# Mutating a nanobody against an S1 motif domain-containing protein

Our target was the S1 motif domain-containing protein from a Planctomycetota bacterium.

Target sequence: MSCDWLKPYIGCVVVCDLDEFYLVIGTLTDVSDLHLAFVDADLHDHREANSTKEVYVMETRKIGVRVNRARLAIPLHRLVGISRMDEVVA

Starting nanobody, numbered sequentially along the chain: QVQLVESGGGLVQPGGSLRLSCAASGFTISDYYMTWVRQAPGKGPEWIAVIVYDLSLYRTDSTKGRFTISRDNAKNTLYLQMTSLKPEDTALYYCAKQGRGGVYFDYRGPGTQVTVSS

Predicted structure:
Amino acid sequence: MSCDWLKPYIGCVVVCDLDEFYLVIGTLTDVSDLHLAFVDADLHDHREANSTKEVYVMETRKIGVRVNRARLAIPLHRLVGISRMDEVVA
Amino acid sequence: QVQLVESGGGLVQPGGSLRLSCAASGFTISDYYMTWVRQAPGKGPEWIAVIVYDLSLYRTDSTKGRFTISRDNAKNTLYLQMTSLKPEDTALYYCAKQGRGGVYFDYRGPGTQVTVSS
């Protein structure tokens, strides 16, 4: 899988959907054919939340990322979707 | 009072070089993400580069390798070194301040005009 399409997201705060329960919200710093790398990231497990992922994302857009990983890498094959946080809509 | 003031723009011939400066006051530049953005008439803003911690991140392929973002923490100043300038680089260039993990720019400067023309 080529990572070229991900290059416009570098330096942005992004929302990365990984699966039904997990998402990453953070500043994308590097991409490769195998990995995404972030700083100031929230690796969020939404399994026990009282609200939807969509509500969580909108709250994060308003207040900023609730950082729980100073640096984070995820495998590219786990990526379901990516959006710039400033392009998330209600 | 937060203030960002850009300088170093002007008229330059194709192939020339410029160094843009962004003097910051009212905050410590190394505590924030700092970004260079350009906007040509009739086009949307084009995000050039950001410094995040000690990382220099470049988003625009047409300027990659020609433009370099840097900062001098002692002078509290952000720089954009531009080389091999082309007419398509003509734009208003401004710097912007962003909190770590913040989604939007907190502040931007008024910008400095760069015009590349024979």

All structures and binding outcomes here were computational estimates, and none was measured.

1. In the Y33→N mutant, the binder's predicted hold on the target was far weaker. Y33, in CDR1, had rested against target T27 and hydrogen-bonded to both T27 and D40. With asparagine, the binder could not be placed reliably, perhaps because the shorter side chain could not replace the ring's reach and packing.

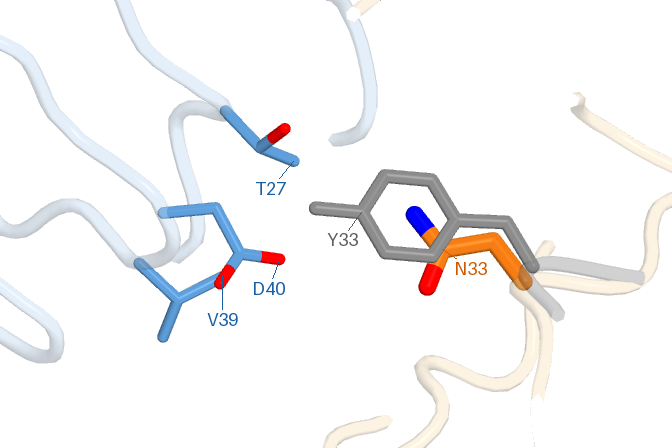
Y33→N overlaid on the earlier pose, with the old side chain in gray, the new one in orange and target T27, V39 and D40 in blue. These views use one predicted model apiece and draw its polar contacts as dashes; the text follows the consensus of the predictions, so the two can differ.

2. Once L57→T was introduced, the modelled interaction weakened sharply. This CDR2 leucine had lain across target I10, G11 and T29, and the mutant found no convincing binding position. A smaller, more polar threonine probably covered that patch poorly.

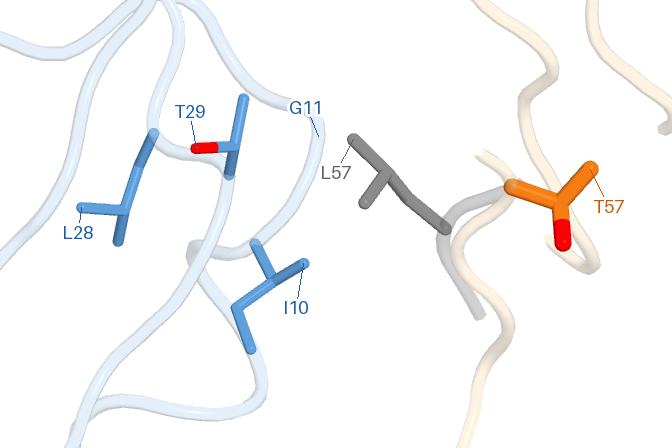
L57→T overlaid on the earlier pose, beside target I10, G11, L28 and T29.

3. In CDR3, Q98→F reduced predicted binding. The glutamine had only grazed target V13, and the phenylalanine found no lasting partner. Binder V103 gained contact with target V13, and binder R59 traded target C12 for a hydrogen bond to the I10 backbone. The costlier change may have been the loss of the backbone hydrogen bond between binder G101 and target V65.

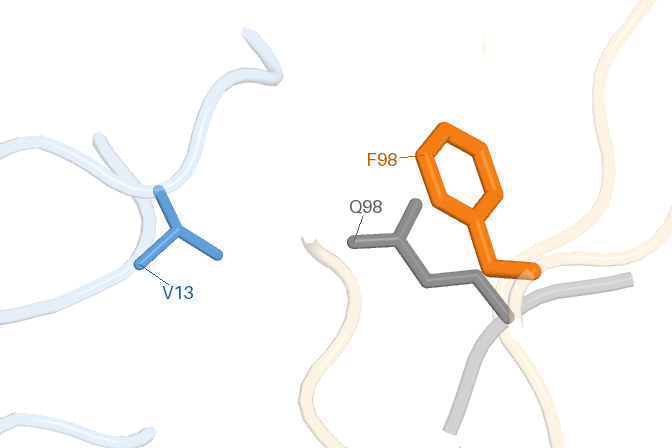
Q98→F beside target V13.

4. With Y32→D, binding was expected to be better, and this mutant became the best design so far. Neither residue at this CDR1 position touched the target consistently, so the contacts did not explain the gain.

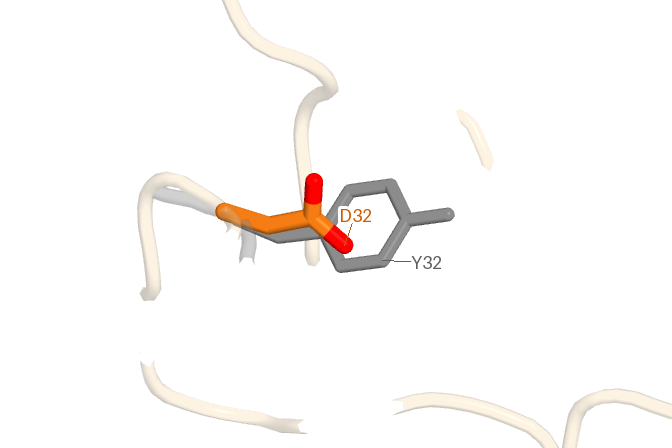
Y32→D, with no target residue near enough to draw.

5. I29→F + L55→Y + F105→Y yielded a binder predicted to grip about as firmly as the best design so far, and it was not kept. In CDR2, Y55 retained the leucine's contact with target T29 and added V39, while binder R59 shifted from target I10, G11 and C12 to P8. Binder positions 29 and 105 had no stable contact before or after.

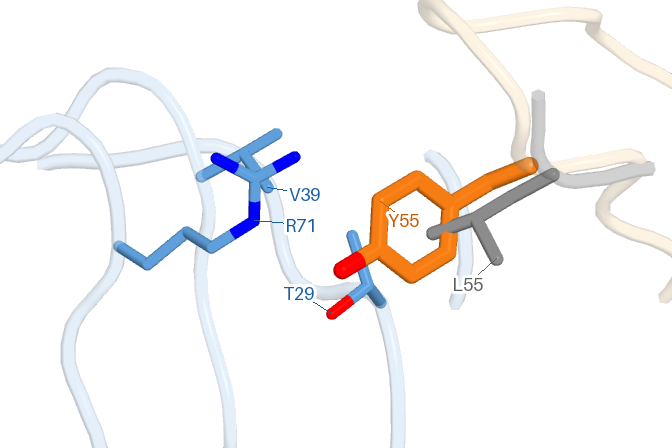
L55→Y beside target T29, V39 and R71.

6. In the Y53→R mutant, the computed hold on the target was weaker. The CDR2 tyrosine had leaned on target V39 and D40 and hydrogen-bonded to D40. Arginine kept the V39 contact and formed a salt bridge with D40, but pairing the charges apparently did not make up for the ring and its hydroxyl.

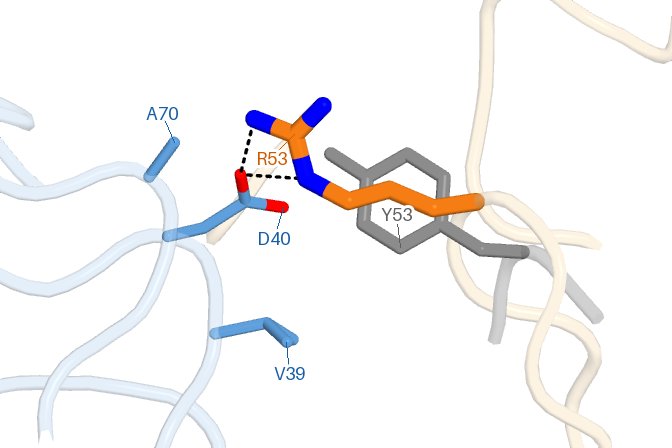
Y53→R beside target V39, D40 and A70.

7. Once Y33→R + R100→L + G101→L went in, the predicted interaction weakened greatly, and no reliable arrangement emerged. Previously, binder Y33 had bonded to target T27 and D40, binder R100 had brushed D40, and binder G101 had paired backbones with target V65. Losing Y33 was a plausible cause, given the first mutant, but the effects could not be separated.

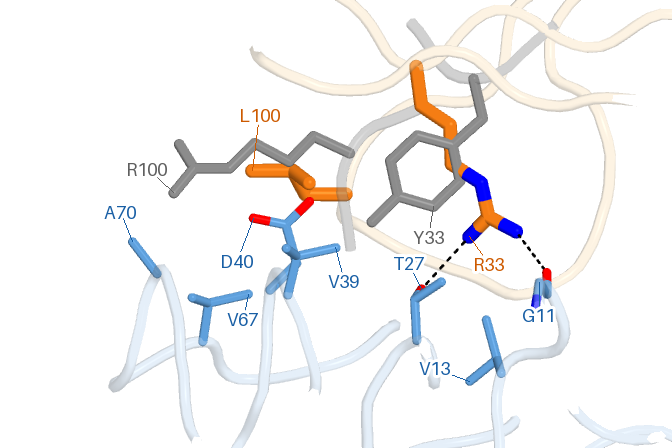
Y33→R + R100→L near target residues including T27, V39, D40 and V67.

8. On its own, R100→Y reduced modelled binding. Where the CDR3 arginine had only skimmed target D40, tyrosine settled against D40 and V67. However, binder V103 lost its contact with target R61, suggesting that the local gain came at a cost further along the loop.

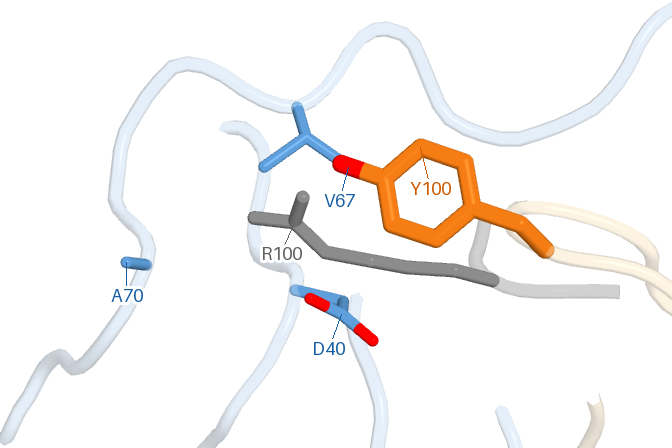
R100→Y beside target D40, V67 and A70.

9. With Y33→F + R59→Y + G101→A, binding was expected to be far poorer, and the binder's placement became uncertain. Phenylalanine lacked the hydroxyl that had bonded to target T27 and D40. Tyrosine replaced an arginine lying against target I10, G11 and C12, and alanine may have strained the backbone that met target V65. Any of these could have contributed.

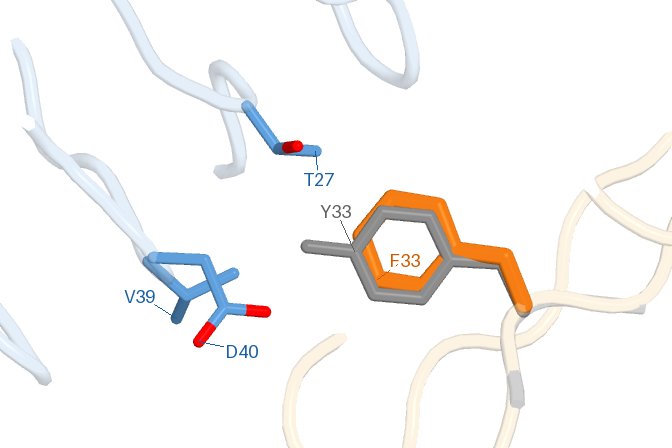
Y33→F overlaid on the earlier pose, beside target T27, V39 and D40.

10. G99→R yielded a binder predicted to grip more firmly than the best design so far. The CDR3 glycine had made no lasting contact, whereas arginine hydrogen-bonded to the backbone of target I63. That added link plausibly accounted for the gain, and the mutation was carried forward with Y32→D.

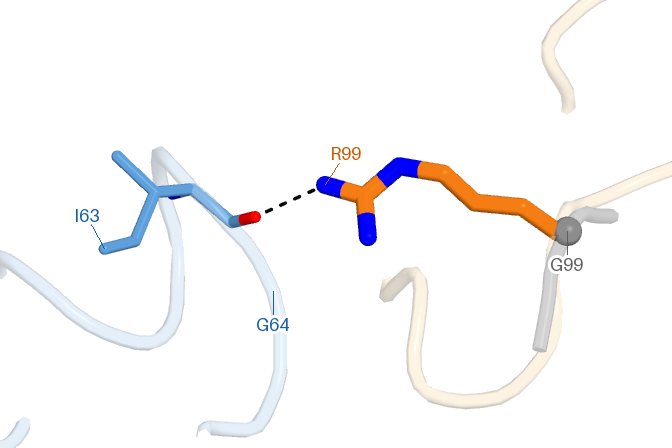
G99→R beside target I63 and G64.

11. In the R59→E mutant, the predicted hold was far weaker. This CDR2 arginine had rested on target G11 and C12, close to the like charge of target R84. Reversing the charge might have created an attraction, but glutamate made no stable target contact at all, possibly because it was too short to lie along the same surface.

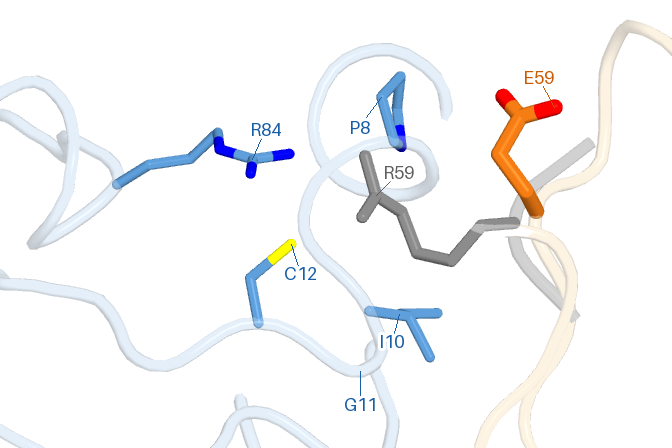
R59→E beside target P8, I10, G11, C12 and R84.

12. Once Y104→L was introduced, the computed interaction weakened. The CDR3 tyrosine had pressed against target R61 and D86, and leucine held on to neither. A broad ring with a polar tip seemed better suited to this charged patch than a branched hydrocarbon.

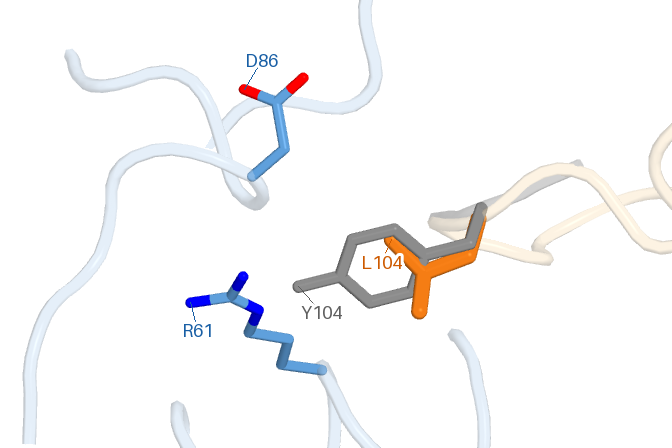
Y104→L beside target R61 and D86.

13. In this binder, V50→N + L57→Y + R100→K greatly reduced predicted binding. N50 replaced the valine's packing against target G11 with a hydrogen bond to its backbone. Y57 kept the leucine's contacts and bonded to the backbone of target T29, K100 sat more closely against target D40, and binder R59 lost target C12. These mostly added contacts did not explain so large a drop.

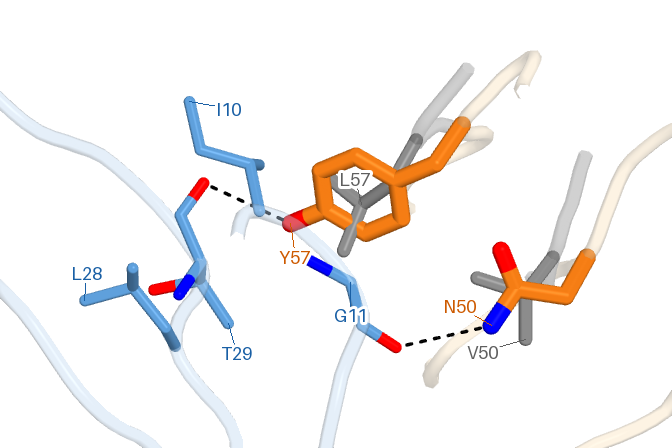
V50→N + L57→Y beside target I10, G11, L28 and T29.

14. With L55→W + R100→K + G102→F, binding was expected to be poorer. W55 reached beyond target T29 to V39 and R71, and K100 leaned on target D40. F102 lay against target I63 and G64, where glycine had merely brushed V13 and G64. However, binder R99 lost its bond to target I63, and binder Y104 lost target D86, so the added bulk may have displaced more useful contacts.

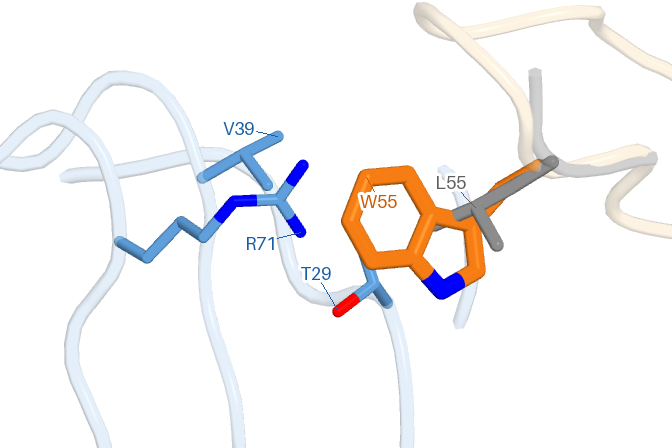
L55→W beside target T29, V39 and R71.

15. L55→I + G102→A + F105→Y yielded a binder modelled to grip more firmly, and it became the best design so far. I55 still rested on target T29, A102 still only grazed target V13 and G64, and Y105 had no regular partner. Framework W47 took over from binder V50 against target G11, while binder R59 left target C12 and the like charge of R84. A subtle reseating may have helped, but no single mutation could be credited.

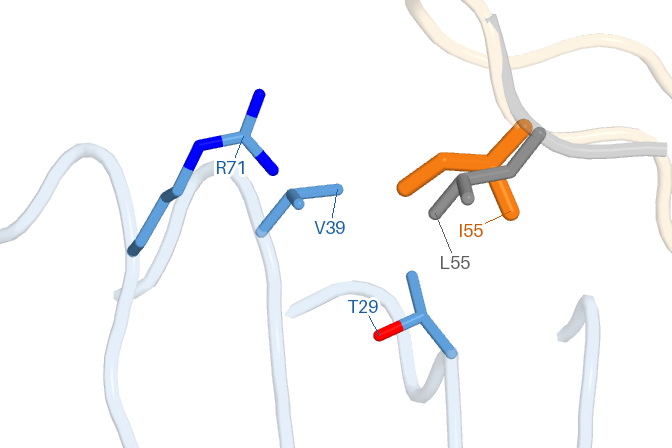
L55→I beside target T29, V39 and R71.

16. In the Y104→M mutant, the predicted hold was weaker. Like leucine, methionine failed to maintain the contacts with target R61 and D86. Binder R99 also lost its bond to target I63, and binder V103 lost target D86, suggesting that the tyrosine helped to position the rest of CDR3.

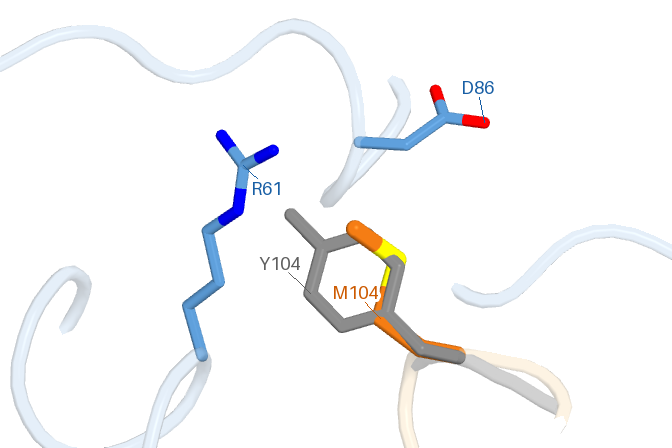
Y104→M beside target R61 and D86.

The best design overall was mutant 15, which carried Y32→D + L55→I + G99→R + G102→A + F105→Y. Its predicted binding was far better than that of the starting nanobody, and its interface was modelled with confidence.

Final sequence: QVQLVESGGGLVQPGGSLRLSCAASGFTISDDYMTWVRQAPGKGPEWIAVIVYDISLYRTDSTKGRFTISRDNAKNTLYLQMTSLKPEDTALYYCAKQRRGAVYYDYRGPGTQVTVSS

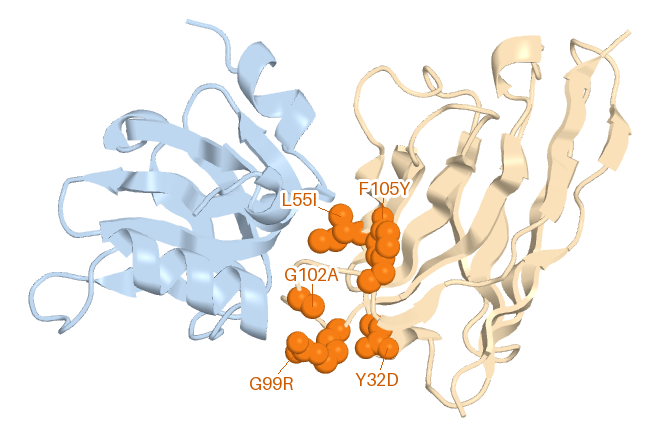
The whole final complex, with the target in pale blue, the binder in pale orange and the side chains that differ from the start as orange spheres.

So what did this target want from a binder? Around target T27, V39 and D40, the predictions favored tyrosines at binder positions 33 and 53, each supplying both packing and hydrogen bonding. Along target I10, G11 and T29, they favored medium-sized hydrophobic side chains, with leucine at 57 and isoleucine or leucine at 55. The final binder's framework contributed too, with W47 against target G11 and binder T60 hydrogen-bonded to the backbone of target K7.

In CDR3, the favored design had arginine at 99 reaching the backbone of target I63, glycine at 101 pairing with target V65, and a small residue at 102. Binder V103 and Y104 covered target R61 and D86, with V103 also meeting M85, and neither non-aromatic replacement at 104 matched tyrosine. Back in CDR1, aspartate at 32 was favored without any evident contact.

The predictions argued against shortening binder Y33 or L57, against phenylalanine at 98 or tyrosine at 100, and against changing 53 or 59 simply to complement a nearby charge. Extra contacts alone did not ensure better predicted binding, particularly when established CDR3 contacts were lost in exchange.